Designing a nanobody against a FabZ family dehydratase

The target is a 3-hydroxyacyl-ACP dehydratase FabZ family protein from Actinomycetes.

Target sequence: MSELLEAPLVLREHTGDRVVASFAIGAEEPVFAGHYPDFPILPGVLLFDCVHRVVRETAPGPVELSAVDSCRFTGAVYPGDTVTVTLQWKGEQVSATVHSGQQQAAKMKLSYRGVS

Starting nanobody, numbered sequentially along the chain: EVQLVESGGGLVQAGGSLRLSCAASGRTDSIIQMGWFRQAPGKERTFVARIGAGGGLTYYADSVKGRFTISRDNAKNTVYLQMNSLKPEDTAIYYCAAIVYSLTRGKQPYWGQGTQVTVSS

In silico complex, binder last:
């Protein structure tokens, strides 16, 4: 699942319990291959995958998702957009927002557990 | 820019317990994780446990899982290692470590001076 979006992750901030990262969503992403030209938007499940990828790449070790505490998709992301994921940790729970420019595309709270 | 001060080491009989502490000072908001490593005589330094800055994600070496617990007091910038059911093979110098992140230098480690733990049979 996390391998479907191949956009490079660009880490913009990692200070304590806050992470900000961005993805440039190119028109050539493999996920769009089956949706041309009828589905030019990034499916909401892939916005969740963007959040999960930022968690995996910035956590102190391997993680396991233990719960989706809330998840709401509120806007569209198109090929060519740059999305920004903002994480805020409190214990094992992360609060995350996904923006395209100033528009919020998703908001979620996810619980994780470290895996050894 | 980050200073780590360890405490709590000592001599203990097998089956006993110890609690190590590591207080961080300086630019602590740049710390993204803290942890413990240990070095037995004549051996390389090895991972014991680490904890993320949010305090919820923890990781352990297989040799200590179930016996050791890492925790963090975010208000005091202090990380702890509760060591239970100690064995003679746990004898080592225990080092606190912190990872600081910056966009220009990436991850940079900082180390404490170490505290000796000796477990007698």
């Amino acid at each position: 699942m996390s391998e479907l979006l191949e956009a490079p992750l660009v880490l913009r901030e990692h200070t304590g319990d806050r992470v900000v990262a961005s993805f440039a969503i190119g028109a050539e992403e493999p996920v769009f291959a089956g949706h041309y030209p009828d589905f030019p938007i990034l499916p909401g499940v892939l916005l969740f995958d963007c959040v999960h990828r930022v968690v995996r790449e910035t956590a102190p070790g391997p993680v396991e998702l233990s719960a989706v505490d809330s998840c709401r998709f509120t806007g569209a992301v198109y090929p060519g957009d740059t999305v920004t994921v903002t994480l805020q940790w409190k214990g094992e729970q992360v609060s995350a927002t996904v923006h395209s420019g100033q528009q919020q595309a998703a908001k979620m709270k996810l619980s994780y557990r470290g895996v050894s | 820019e980050v200073q780590l001060v360890e405490s709590g080491g000592g001599l203990v009989q097998a089956g006993g317990s110890l609690r190590l502490s590591c207080a961080a000072s300086g630019r602590t908001d740049s710390i993204i994780q803290m942890g413990w490593f240990r070095q037995a005589p004549g051996k390389e330094r090895t991972f014991v446990a680490r904890i993320g800055a949010g305090g919820g994600l923890t990781y352990y070496a297989d040799s200590v899982k179930g016996r050791f617990t890492i925790s963090r007091d975010n208000a005091k910038n202090t990380v702890y290692l509760q060591m239970n059911s100690l064995k003679p093979e746990d004898t080592a110098i225990y080092y606190c470590a912190a990872i600081v992140y910056s966009l220009t230098r990436g991850k940079q480690p900082y180390w404490g001076q170490g505290t000796q733990v000796t477990v007698s049979s």

All structures and outcomes here are computed predictions, and none has been tested by experiment.

1. What does Gly52→Arg do in the binder's CDR2? The variant ranks far worse than the starting design, which remains the template, the design on which each new swap is made. Gly52 only grazes the target's Pro60. With a long, charged side chain in its place, the complex has no reliable predicted arrangement, so the cause cannot be traced to a contact.

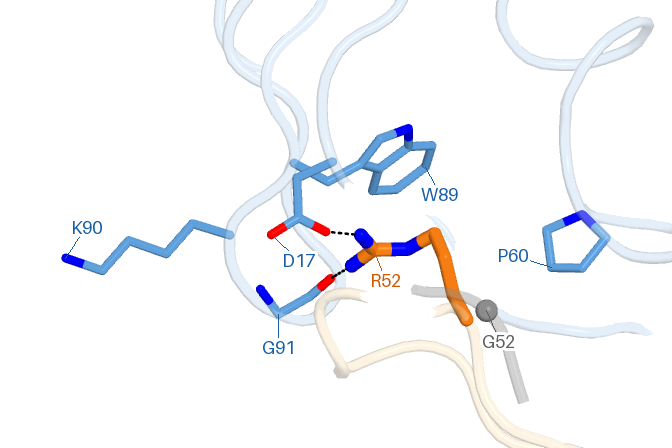
Gly52→Arg is shown near target Asp17, Pro60, Trp89, Lys90 and Gly91, with the old side chain gray, the new one orange and the target's residues blue. Each close-up shows one of several predicted models, with close polar atoms joined by dashes; some don't hold up in repeat predictions, and the text doesn't count them.

2. How does Ile51→Leu fare, one position earlier? It is predicted to be harmful. Ile51 makes no consistent contact with the target, yet with leucine the binder's placement becomes uncertain. Contacts do not explain this, though moving the side chain's branch point may disturb the support for CDR2.

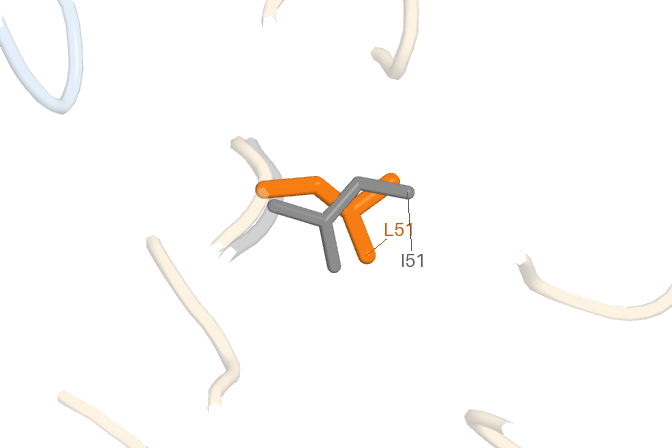
Ile51→Leu is overlaid on the template's pose, with no target residue near enough to draw.

3. What about Gly52→Leu? This ranks worse than the template. Leucine offers a hydrophobic surface where glycine only brushes the target's Pro60, but no dependable pose emerges to show that surface being used.

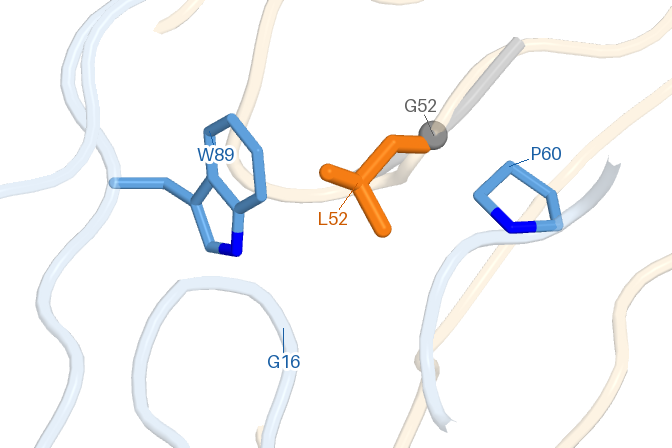
Gly52→Leu is shown with target Gly16, Pro60 and Trp89.

4. What follows from reversing a charge in CDR2 with Arg50→Glu? The swap is predicted to be very harmful. Arg50 rests against the target's Pro60 and hydrogen-bonds to its backbone, whereas the glutamate variant has no clear docking. Glutamate is shorter and cannot donate a hydrogen bond to a backbone carbonyl, which probably matters here.

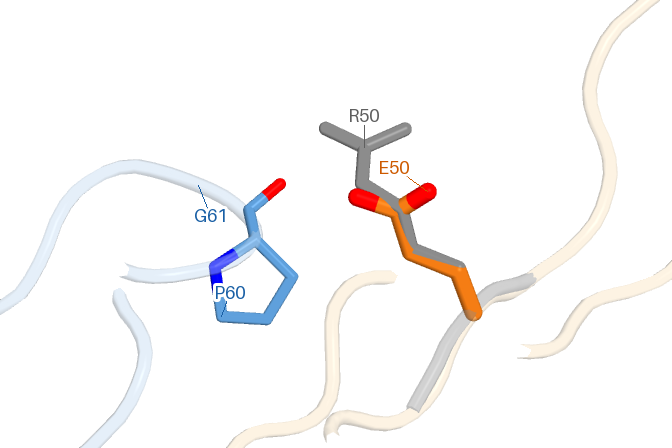
Arg50→Glu is overlaid on the template's pose beside target Pro60 and Gly61.

5. How does CDR1 respond to Gln33→Met? The variant ranks far worse. Gln33 also lies against the target's Pro60, and methionine might seem a natural partner for a proline ring, but the predicted complex becomes unreliable. The polar amide may have a role that this packing contact does not reveal.

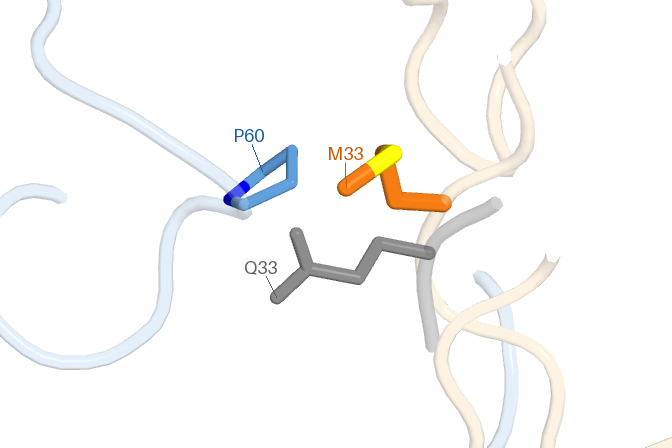
Gln33→Met is shown with target Pro60.

6. Back in CDR2, what is the effect of Gly56→Thr? The prediction is that it does considerable harm. Gly56 just skims the target's Gly91 and Glu92, and the threonine variant cannot be placed with confidence. As the last of three consecutive glycines, this residue may need a backbone shape that threonine adopts poorly.

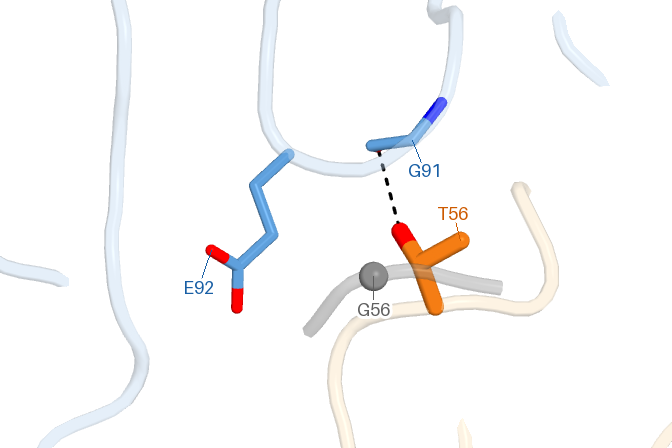
Gly56→Thr is shown with target Gly91 and Glu92.

7. What happens with Asp29→Tyr in CDR1? It ranks far below the template. Asp29 forms a backbone-to-backbone hydrogen bond with the target's Gly16, while the tyrosine variant has no settled pose. Tyrosine has the same backbone atoms to offer, so the effect may be indirect, perhaps through the shape of the loop.

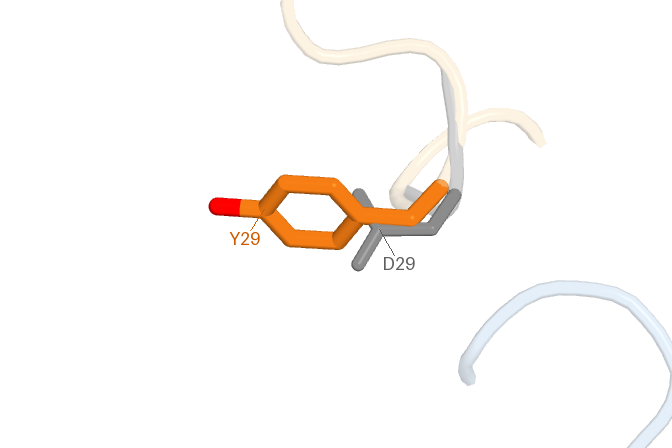
Asp29→Tyr is overlaid on the template's pose, with no target residue within drawing range.

8. What comes of shortening a CDR2 side chain with Leu57→Val? The swap is predicted to be strongly harmful. Leu57 nestles against the target's Pro60, Trp89, Tyr112 and Arg113, and with valine the docking is uncertain. Valine is hydrophobic too, but it probably lacks the reach and shape to fill this patch.

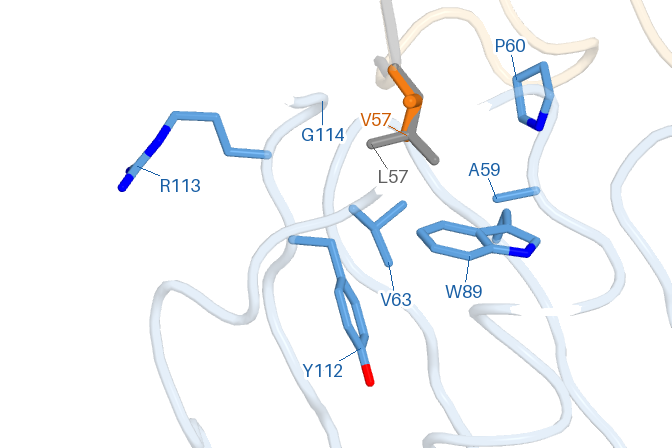
Leu57→Val is overlaid on the template's pose among target Ala59, Pro60, Val63, Trp89, Tyr112, Arg113 and Gly114.

9. And what of enlarging a CDR2 ring with Tyr59→Trp? This variant ranks better and becomes the template. Tyr59 lies across the target's Pro60, Gly61, Pro62, Gly114 and Val115, with hydrogen bonds to the backbone of Gly61 and Pro62. Tryptophan keeps these contacts except the Val115 packing and the Gly61 bond, while the binder's Leu57 trades target Pro60 for Glu92. The gain therefore seems to come from fit, with the broader ring perhaps better suited to a surface of prolines and glycines.

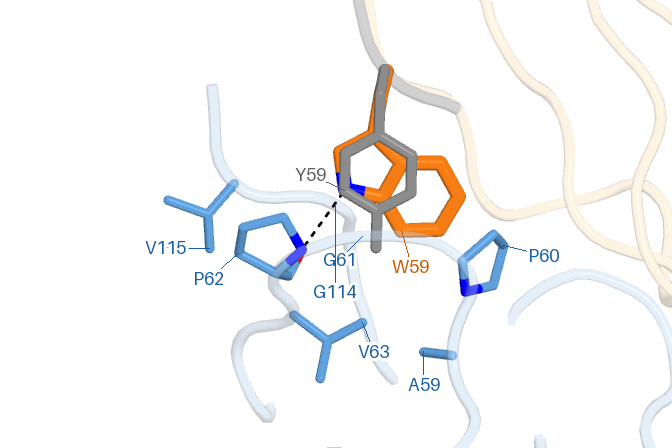
Tyr59→Trp is shown with target Ala59, Pro60, Gly61, Pro62, Val63, Gly114 and Val115.

10. With Trp59 in place, how does Gly54→Glu fare in CDR2? It ranks much worse. The backbone of Gly54 hydrogen-bonds to that of the target's Gly91, and no trustworthy pose is found with glutamate. So close an approach may leave little room for a side chain, and a negative charge could be unwelcome near the target's Asp17.

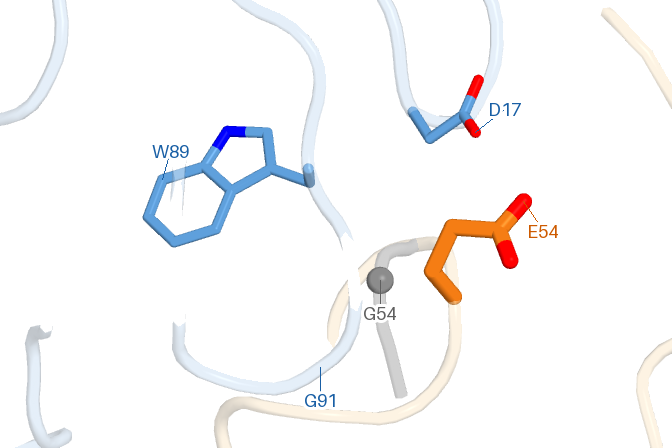
Gly54→Glu is shown with target Asp17, Trp89 and Gly91.

11. What does Gly56→Val do on this template? It is predicted to be very harmful. The light touch of glycine on the target's Gly91 and Glu92 gives way to an ill-defined complex. Valine is shaped like threonine but is nonpolar, so the hydroxyl is unlikely to explain the earlier result.

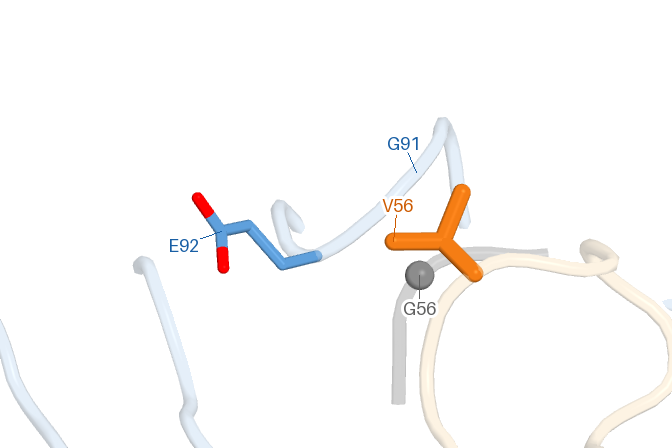
Gly56→Val is shown with target Gly91 and Glu92.

12. How does an aromatic swap at the same place, Gly56→Tyr, compare? It too ranks far worse than the template, with no reliable placement beside the target's Gly91 and Glu92. Polar, aliphatic and aromatic replacements all do badly, which suggests that the loop needs glycine's flexibility or its lack of bulk.

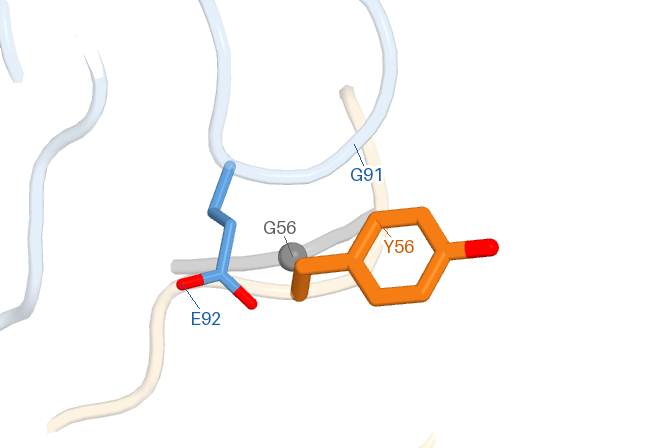
Gly56→Tyr is shown with target Gly91 and Glu92.

13. Turning to CDR3, what does Tyr101→Leu bring? The variant ranks worse, although it retains a defined pose. Tyr101 covers the target's Leu11 and His14, whereas leucine reaches only His14. The binder's Leu103 shifts from target Arg12 to Leu11, and its Trp59 picks up target Val63. These adjustments apparently do not make up for a ring that spans two residues on the strand.

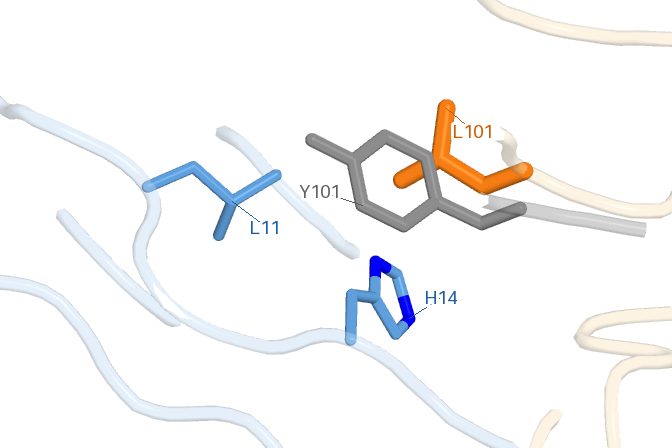
Tyr101→Leu is shown with target Leu11 and His14.

14. What is the result of Leu57→Lys in CDR2? The swap is predicted to do great harm. Leu57 now sits against the target's Trp89, Glu92, Tyr112 and Arg113, and lysine leaves the docking unresolved. It has the length that valine lacks, but it would bring a positive charge into a partly aromatic patch beside Arg113. Together, the two variants suggest that both shape and hydrophobicity count.

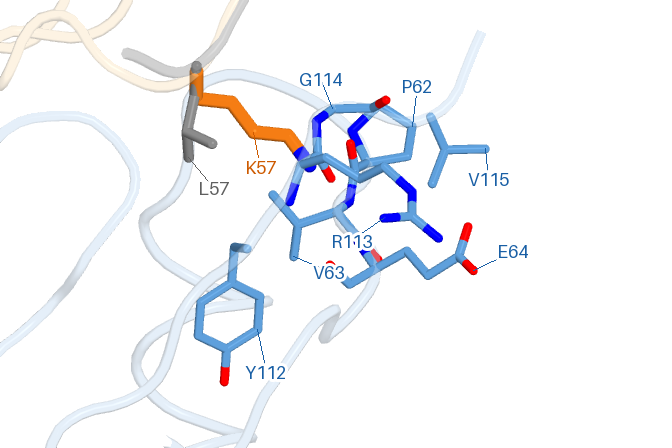
Leu57→Lys is overlaid on the template's pose near target Pro62, Val63, Glu64, Tyr112, Arg113, Gly114 and Val115.

15. What does Gly52→Arg do when the template carries Trp59? Here it is predicted to be helpful, and the variant becomes the template. Where glycine only grazes the target's Pro60, arginine packs against Pro60 and Trp89, forms a salt bridge with Asp17, and hydrogen-bonds to the backbone of Gly16 and Gly91. The binder's Ile32 also gains target Thr15. In exchange, Asp29 and Ala53 of the binder let go of Gly16, and Gly54 loses its bond to Gly91, so one side chain takes over links to both target loops. This variant differs from the first only at binder position 59, suggesting that tryptophan steadies a pose in which arginine can reach these partners.

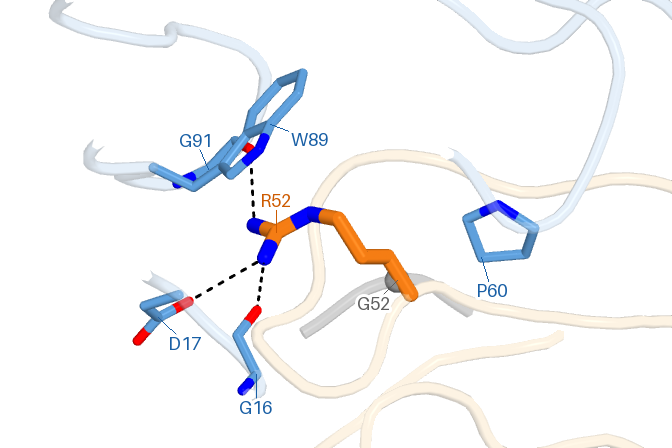
Gly52→Arg is shown with target Gly16, Asp17, Pro60, Trp89 and Gly91.

16. How does Arg52→Pro compare with this template? It ranks far worse, and its position on the target is uncertain. Proline can supply neither the salt bridge to the target's Asp17 nor the hydrogen bonds to Gly16 and Gly91. Its ring also restricts the backbone and may distort CDR2.

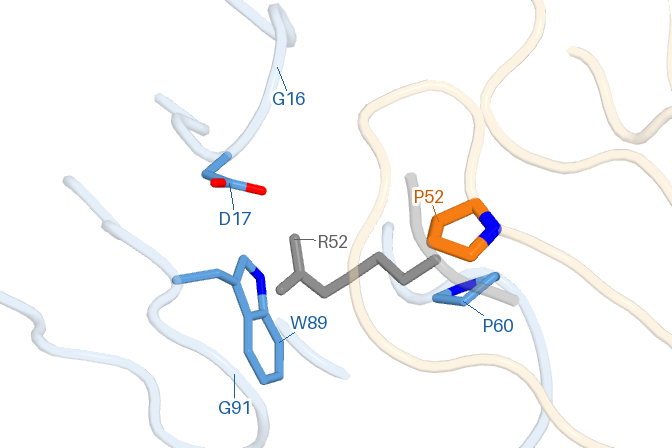
Arg52→Pro is shown with target Gly16, Asp17, Pro60, Trp89 and Gly91.

17. What happens with Arg50→Lys, which keeps the charge in CDR2? The variant ranks better and takes over as the template. By this stage Arg50 still leans on the target's Pro60 but no longer hydrogen-bonds to its backbone. Lysine keeps the packing and restores the bond, perhaps because its compact tip fits more easily alongside Arg52 and Trp59. Taken with the glutamate result, this points to a need for a well-placed, positively charged donor.

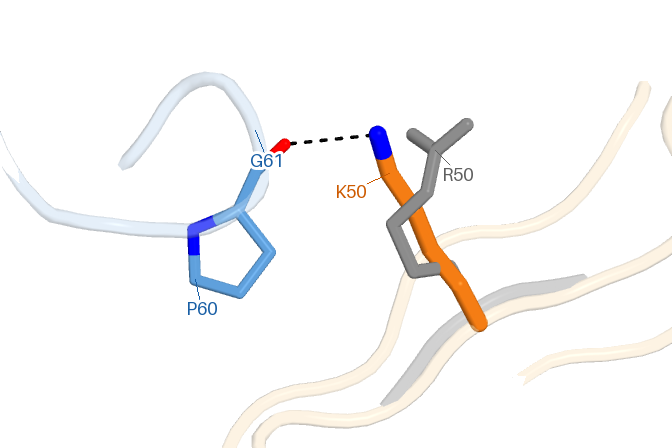
Arg50→Lys is shown with target Pro60 and Gly61.

18. Does Ser102→Thr in CDR3 make a difference? It is predicted to be harmless, ranking about level with the template, and is not carried forward. Neither residue makes lasting contact with the target, so the added methyl group appears to have little to gain or disturb.

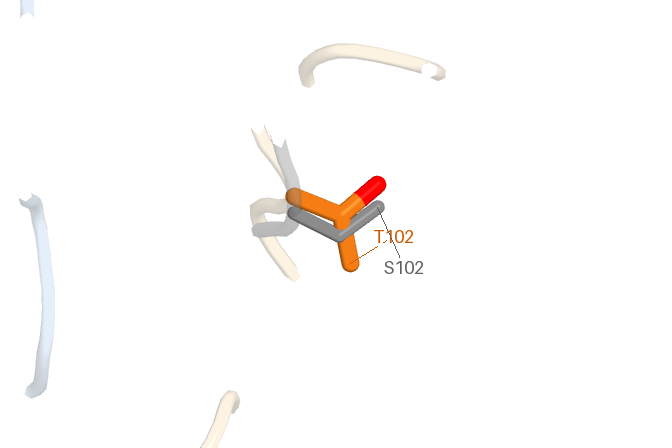
Ser102→Thr is shown with no target residue near enough to draw.

19. What does Gly55→His do in the middle of CDR2's glycine run? The variant ranks much worse, so the template stands. Histidine, like glycine, only brushes the target's Gly91, but the binder's Trp59 loses its packing against target Pro62. The swap may alter the loop's shape and pass the disturbance along to the tryptophan.

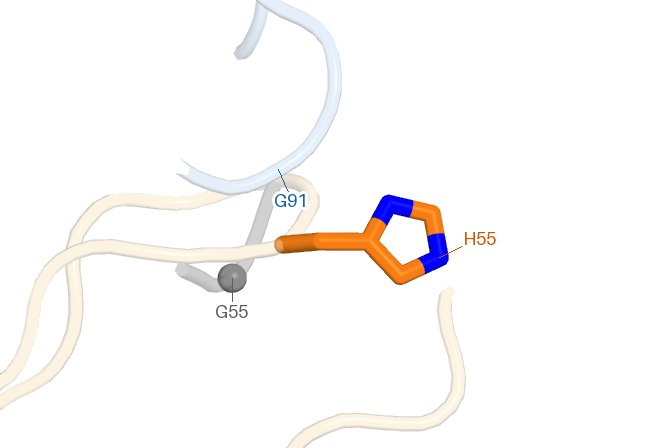
Gly55→His is shown with target Gly91.

The best design carries Arg50→Lys/Gly52→Arg/Tyr59→Trp. It ranks far better than the starting design, and its interface is predicted with confidence.

Final sequence: EVQLVESGGGLVQAGGSLRLSCAASGRTDSIIQMGWFRQAPGKERTFVAKIRAGGGLTWYADSVKGRFTISRDNAKNTVYLQMNSLKPEDTAIYYCAAIVYSLTRGKQPYWGQGTQVTVSS

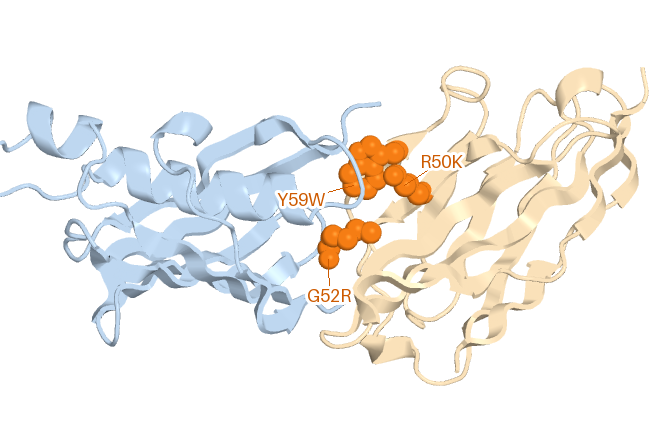
The whole final complex is shown with the target pale blue, the binder pale orange and the side chains that differ from the start as orange spheres.

What, then, does this target want from a binder? The predictions favor an interface built on CDR2 and centered on the target's Pro60, with its many exposed backbone groups nearby. The binder does best with a broad aromatic ring at 59 to cover target Pro60 through Pro62, and a lysine at 50 to hydrogen-bond to the Pro60 backbone. Arginine at 52 links target Gly16, Asp17 and Gly91, but it is favored only with Trp59 present. Position 57 calls for leucine's hydrophobic reach toward target Trp89 and Tyr112, and position 101 for an aromatic ring across target Leu11 and His14. The binder's Ile32, Leu103 and framework residues Tyr60 and Lys65 add modelled contacts, the last two with target Ser116, though no swap tests their worth.

The predictions argue against replacing the binder's glycines at 54 to 56, putting an acid at 50 or proline at 52, and shortening or charging the side chain at 57. They also favor keeping Asp29, Gln33 and Ile51, even though the contacts do not fully explain why.